The starting design is an antibody Fv modelled against a Sel1 repeat family protein from an unclassified Sphingomonas, where it sits on a mostly helical surface. All structures and binding effects described here are computed, and none has been measured.

Target sequence: MHSGDEGLRWLDLGIRYSSGTDDTRIDLVEAHKWFNLAAMSGLDTAQEWRSEIATDMTARQIAQAQKAARAFVAMGARVN

Starting design: VH: QVQLQESGPGLVKPSETLSLTCTVSGYSDISKLSMNWIRQPFGKGLEWMGYINPGGSTKFNPSLKNRVTISRDTSKNQFSLKLSSVTAADTAVYYCARLFLGLYYHYWGQGTTVTVSS VL: DIQMTQSPSSLSASVGDRVTITCRASQDVFKVLNWYQQKPGKAPKLLIYYEAYLQSGVPSRFSGSGSGTDYTFTISSLQPEDIATYFCQQDFSFPLTFGGGTKLEIK

In silico complex, binder last:
Amino acid sequence: MHSGDEGLRWLDLGIRYSSGTDDTRIDLVEAHKWFNLAAMSGLDTAQEWRSEIATDMTARQIAQAQKAARAFVAMGARVN
Amino acid sequence: QVQLQESGPGLVKPSETLSLTCTVSGYSDISKLSMNWIRQPFGKGLEWMGYINPGGSTKFNPSLKNRVTISRDTSKNQFSLKLSSVTAADTAVYYCARLFLGLYYHYWGQGTTVTVSS
Amino acid sequence: DIQMTQSPSSLSASVGDRVTITCRASQDVFKVLNWYQQKPGKAPKLLIYYEAYLQSGVPSRFSGSGSGTDYTFTISSLQPEDIATYFCQQDFSFPLTFGGGTKLEIK
């Protein structure tokens, strides 16, 4: 399984960081980053999860998450 | 405490447009809320009709996509549903609900019954 | 569309029994699956989210488990107030979909 498998792992990470499941600390910047990456891979619910958490984030936090997602892509992550 | 209340006509004639509102109380800025519309036809299960996100973008169930409109009016703290060209098959209880679990509690309205009949 | 298949469609059990209801998704939903209770004339009430987490105020006799396509809802000791219809719902992919429900009765 190629990029789709990675997208699902990224969605799971976004959910963990936004909800605190699996003993994961809540970190909305991390969650937004992972939802961004999952959405780029074609998972359309990731776009809506991202939108939900963004309403509790500052513009600076969103910019930070977007920068982190671009850095992750630049390091060779596969997105669809 | 956030509360959701559906309202609208209980009876709609075939071929007309069903129009419902969901009024939000206990929360001051509905532009930060997503909202789903779900219906339950008599004797049947639940059907997700569509969703509006905080940014105002919508998604609809493909089985209904050409008939459904979802919108909001932030000045009235209301979400709205329109379903065009109704038939008897659209007779159901209609709910507004928050279904995504993130930072907000899960909420359902009490539901409103709409009957489509001549 | 992800189809959610529940079984059984109806169930009769005695107070104190362990009750188990299953939900099968037509594809992996990665534990993004919720369980609801609906009493006659009432809106659904969320009991369990993300496979196994209890919603606030839900008694600990309710539990969930599963992974992949197969999920299970359990009432460890059935109480009279648990008479309801129970259903699963996936939040993983649009359209959001619900199971057909399991009507639970006390015999």

Binder residues carry HC or LC for heavy or light chain, numbered sequentially along each, and unprefixed residues belong to the target. The HC loops face an acidic stretch: HC Arg98 forms a salt bridge with Glu52, HC Asn53 hydrogen-bonds to Glu48, and HC Tyr104 to Asp56. LC aromatics cover Leu8, Leu11 and Ile15.

The first mutant has leucine in place of LC Phe92 and asparagine in place of LC Phe94, both in CDR-L3, and is predicted to be neutral. The leucine trades Leu8 and Leu11 for Leu43 and adds a backbone hydrogen bond with Thr45. The asparagine only grazes Asp44, where the ring also reached Thr45 and Glu48. Gains may offset losses, and the starting design stays.

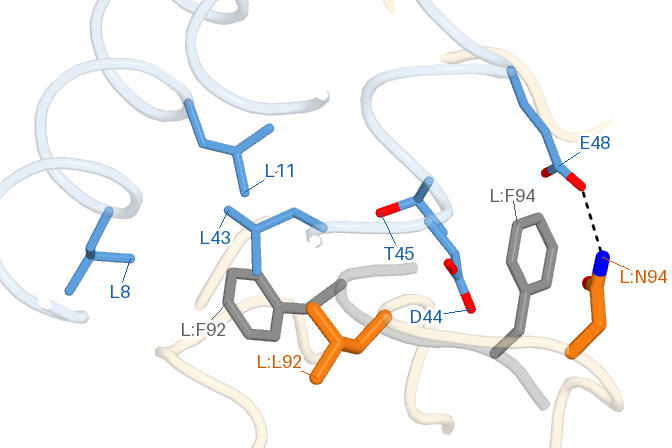
Leucine in place of LC Phe92 and asparagine in place of LC Phe94 near Leu43, Asp44 and Thr45, with old side chains gray, new ones orange and target residues blue. Only one of the repeated predictions is pictured each time, with dashes for its possible hydrogen bonds; the discussion ignores those that don't recur across predictions.

Lysine in place of HC Phe100, with tyrosine in place of LC Phe30, is predicted to strengthen binding. The tyrosine rests on Leu8 as its predecessor did. The lysine, in CDR-H3, keeps Glu52 but leaves Glu48. Positive charge plausibly suits these acidic neighbours, though no new salt bridge appears. This becomes the running best.

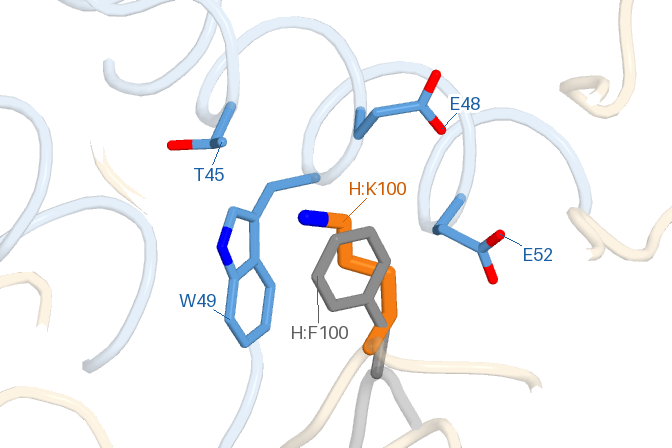
Lysine in place of HC Phe100, with Glu48, Trp49 and Glu52.

Glycine in place of HC Pro54 and isoleucine in place of LC Val32 leave predicted binding about the same. Glycine gives up the proline's contacts with Ser51 and Thr55, while isoleucine reaches Leu11, Ile15 and Trp49, where valine only brushed Leu11. The effects may cancel, and neither edit is kept.

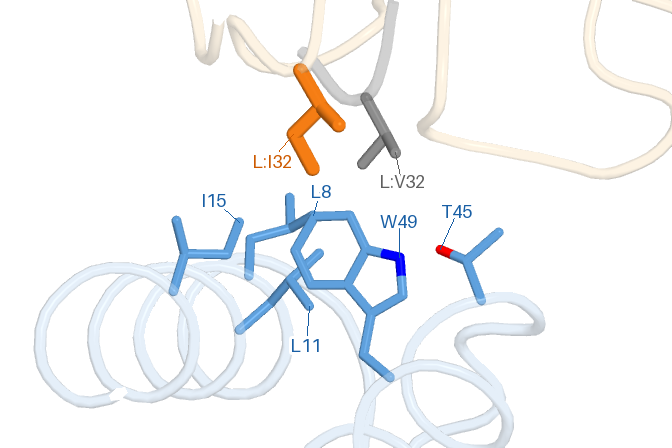
Isoleucine in place of LC Val32, with Leu11, Ile15 and Trp49.

Asparagine in place of LC Val32, alongside arginine in place of LC Ala52, is predicted to be beneficial. The asparagine only skims Leu11 and Ile15. The arginine reaches from CDR-L2 to form a salt bridge with Asp22, where alanine made no lasting contact. That pairing may help, as may LC Tyr49 settling against Ser19. Both edits carry forward.

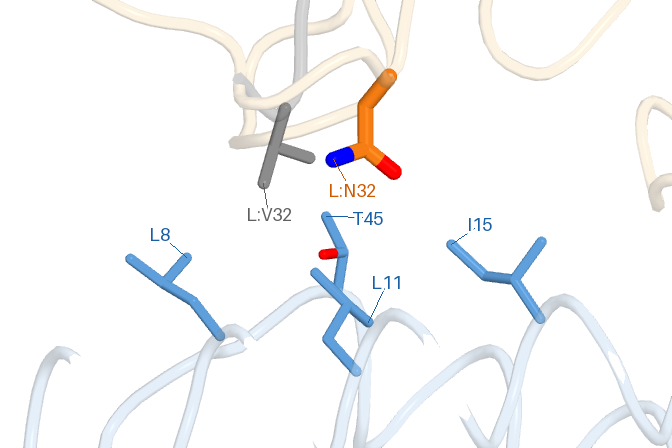
Asparagine in place of LC Val32, with Leu11 and Ile15.

With proline in place of HC Leu101 and tyrosine in place of LC Leu96, the complex is predicted to be stabilized. Both leucines offered the target little, whereas the proline lies against Trp49 and the tyrosine hydrogen-bonds to Glu48. The binder shifts, bringing HC Lys100 onto Thr45, Glu48 and Trp49, while HC Tyr51 and HC Asn53 lose their bonds to Glu48. The closer CDR3 fit seems to outweigh those losses, and this is the new running best.

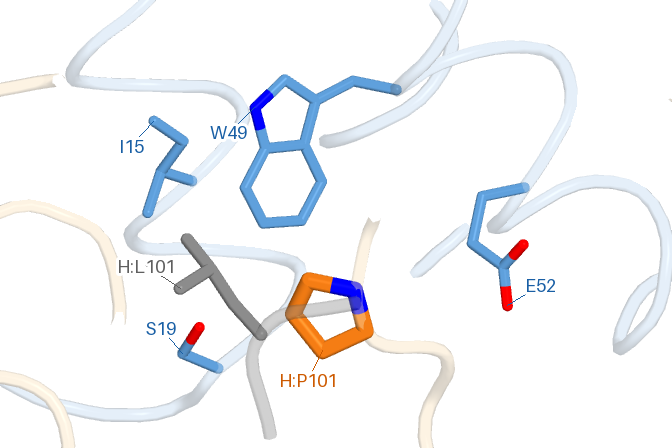
Proline in place of HC Leu101, with Ser19 and Trp49.

Next come isoleucine in place of HC Ser34 and arginine in place of HC Leu103, a mutant superior by the score. Serine scarcely reached Glu48, but the larger isoleucine fills in against Glu48, Ser51 and Glu52. The arginine keeps the leucine's Ile26 contact and loses a backbone bond to Asp56. Nearby, HC Lys100 gains a salt bridge with Glu48, HC Tyr51 regains its bond there, and HC Arg98 bonds to Thr55. This fuller network may explain the gain, and both edits stay.

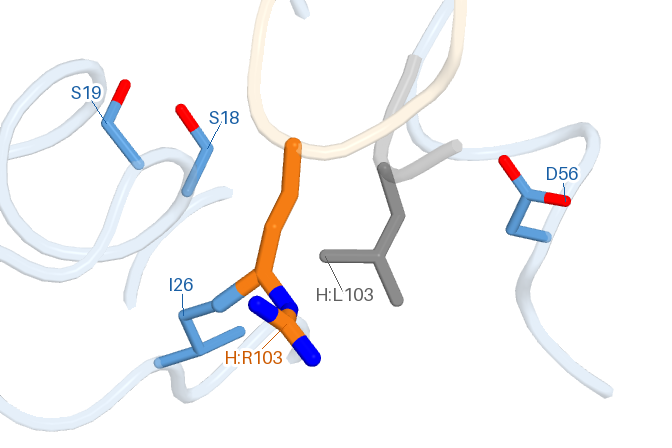
Arginine in place of HC Leu103, with Ile26 and Asp56.

Serine in place of HC Arg98, with histidine in place of LC Tyr49, is predicted to destabilize the complex severely. The arginine held Glu52 and Thr55, and the framework tyrosine touched Trp49 and bonded to Ser19. Shorter side chains probably cannot span these gaps, but the mutant has no reliable modelled placement to confirm it.

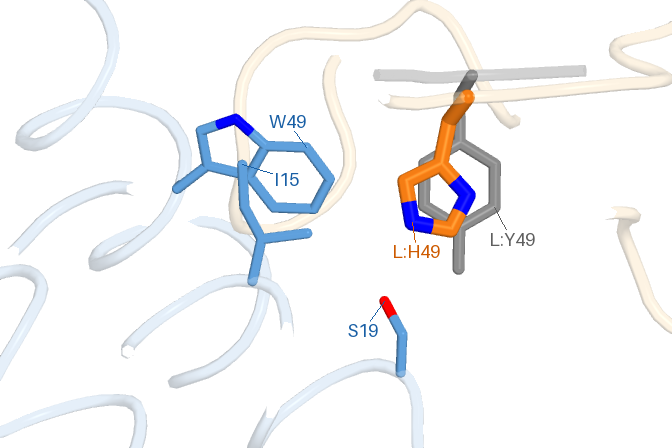
Histidine in place of LC Tyr49, laid onto the earlier pose, with Ser19 and Trp49.

Glycine in place of LC Tyr50 and serine in place of LC Tyr96 are together predicted to be highly deleterious. LC Tyr50 covered Ile15 and bonded to Asp12, while LC Tyr96 bonded to Glu48. Both rings are gone, and the model finds no dependable way to seat the binder.

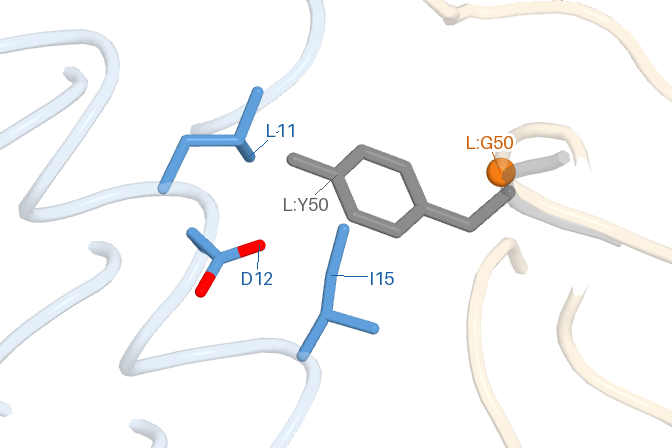
Glycine in place of LC Tyr50, overlaid on the earlier pose, with Asp12 and Ile15.

Arginine in place of HC Tyr104, with phenylalanine in place of LC Tyr96, is predicted to weaken binding sharply. The former edit removes a ring lying against Asp56, the latter the hydroxyl that bonded to Glu48. The mutant's position is too uncertain to read new contacts, and either loss could be responsible.

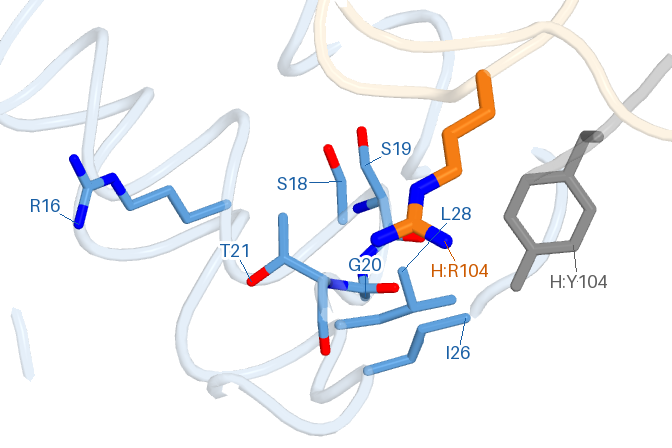
Arginine in place of HC Tyr104, superimposed on the earlier pose, with Ser18, Ile26 and Leu28.

A mutant with arginine in place of HC Tyr27 and tyrosine in place of LC Asp91 is far inferior by the score. The arginine only grazes Thr55 and Asp56, where the ring sat on Thr55. The new tyrosine keeps the backbone bond to Thr45 and adds Trp49, but HC Lys100 loses its Thr45 bond. These modest changes do not fully explain so large a drop.

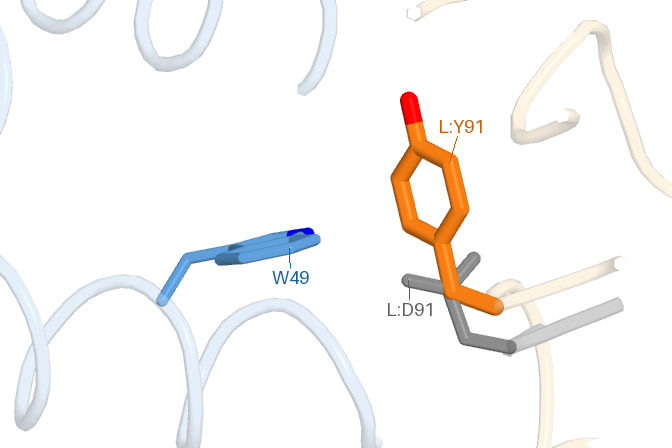
Tyrosine in place of LC Asp91, with Trp49.

Phenylalanine in place of HC Lys100 and leucine in place of HC Arg103 restore two starting residues, and are predicted to weaken binding. The pose moves, the phenylalanine reaches hydrophobic Phe35 and Ile53, and the leucine exchanges Ile26 for Ser18. The lysine's salt bridge to Glu48 and bond to Thr45 disappear, suggesting that extra packing does not make up for lost polar partners.

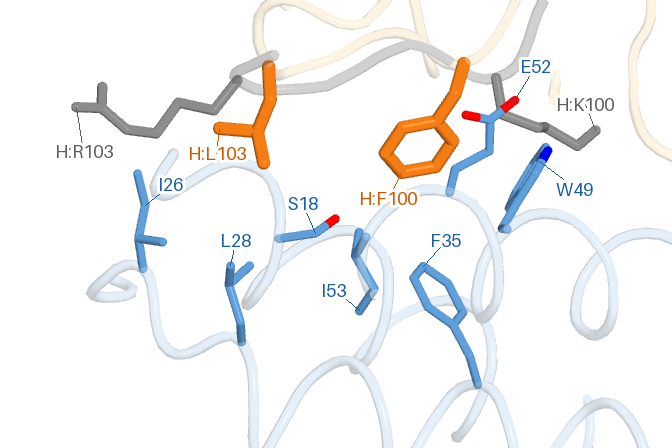
Phenylalanine in place of HC Lys100 and leucine in place of HC Arg103, with Ser18, Phe35, Trp49 and Ile53.

Glutamate in place of HC Tyr27, paired with leucine in place of LC Tyr96, is predicted to be strongly deleterious. Neither keeps a steady hold on the target, so the tyrosines' contacts with Thr55 and Glu48 vanish and the binder shifts. Added negative charge may also sit poorly near this acidic helix.

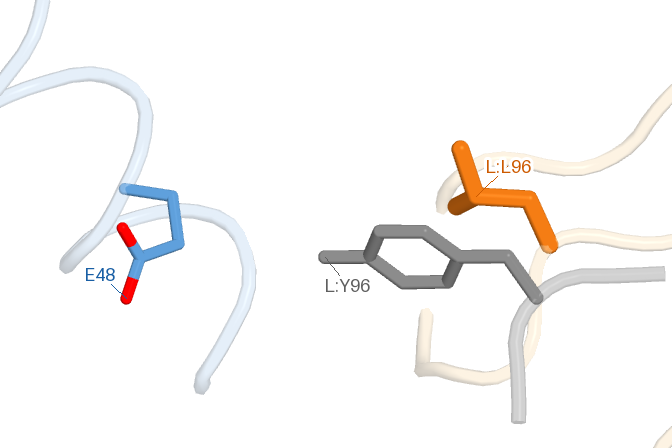
Leucine in place of LC Tyr96, with Glu48.

Serine in place of HC Ile34 and phenylalanine in place of HC Arg103 are predicted to destabilize the complex. Serine only brushes the Glu48, Ser51 and Glu52 surface that isoleucine filled, and phenylalanine leaves Ile26 to graze Asp56. HC Arg98 also loses Thr55, consistent with a looser fit.

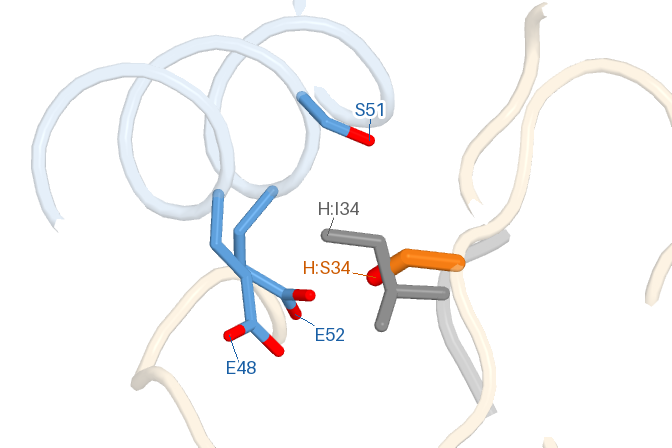
Serine in place of HC Ile34, with Glu48, Ser51 and Glu52.

Histidine in place of HC Tyr27, with phenylalanine in place of LC Tyr49, is inferior by the score. Histidine fails to hold Thr55, and HC Arg98 loses its bond there too. Phenylalanine keeps Trp49 but lacks the hydroxyl that bonded to Ser19, hinting that an aromatic ring alone is not enough.

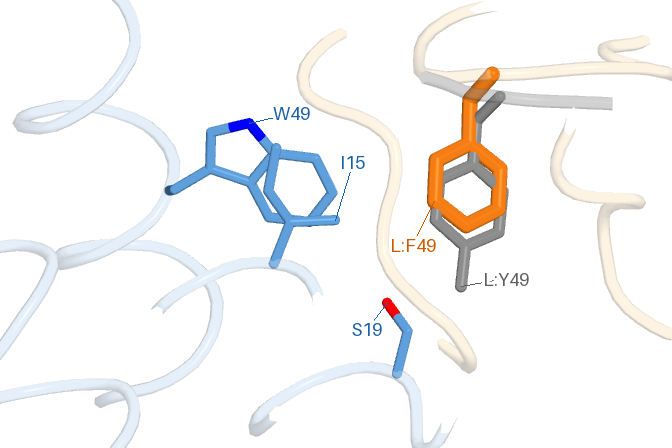
Phenylalanine in place of LC Tyr49, with Ser19 and Trp49.

Phenylalanine in place of HC Pro101 and glycine in place of HC Arg103 are predicted to weaken binding greatly. The phenylalanine still meets Trp49, while glycine loses Ile26. Contacts alone hardly account for this, though losing proline and gaining glycine could make CDR-H3 too flexible.

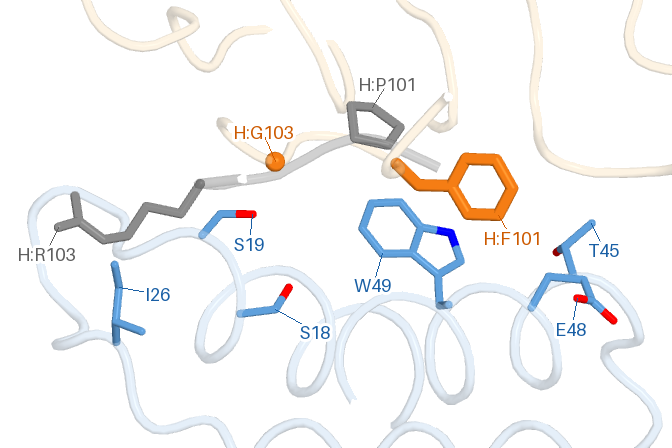
Phenylalanine in place of HC Pro101 and glycine in place of HC Arg103, with Ile26 and Trp49.

The best design overall carries HC Ile34, HC Lys100, HC Pro101, HC Arg103, LC Tyr30, LC Asn32, LC Arg52 and LC Tyr96. It is predicted to bind far better than the start, with a confidently modelled interface.

Final design: VH: QVQLQESGPGLVKPSETLSLTCTVSGYSDISKLIMNWIRQPFGKGLEWMGYINPGGSTKFNPSLKNRVTISRDTSKNQFSLKLSSVTAADTAVYYCARLKPGRYYHYWGQGTTVTVSS VL: DIQMTQSPSSLSASVGDRVTITCRASQDVYKNLNWYQQKPGKAPKLLIYYERYLQSGVPSRFSGSGSGTDYTFTISSLQPEDIATYFCQQDFSFPYTFGGGTKLEIK

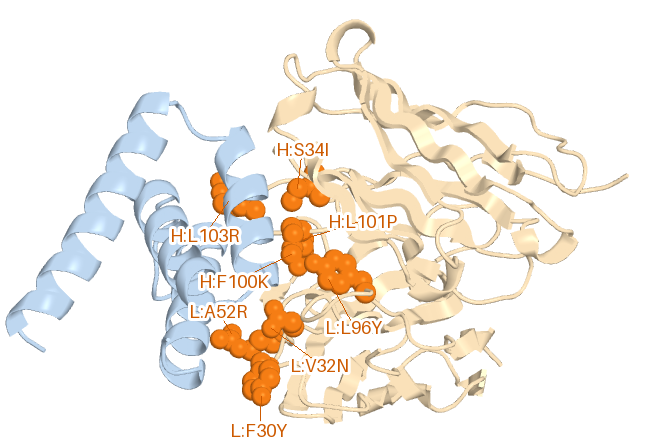
The whole final complex, with the target pale blue, the binder pale orange and side chains that differ from the start as orange spheres.

Because edits came in pairs, individual credit remains an inference. The predictions favor positive side chains facing the acidic helix, with HC Arg98 at Glu52 and HC Lys100 at Glu48. They favor hydrophobic packing from HC Ile34 beside those glutamates and HC Pro101 against Trp49, with the long HC Arg103 reaching Ile26. Tyrosines that both pack and hydrogen-bond suit LC 49, LC 50 and LC 96, facing Ser19, Asp12 and Glu48 respectively, while HC Tyr27 and HC Tyr104 cover Thr55 and Asp56. LC Arg52 is less certain, since it ends up near the like-charged Arg16 without its Asp22 salt bridge. The predictions argue against shrinking these tyrosines or removing their bonding hydroxyls, stripping positive charge from CDR-H3, and making that loop more flexible.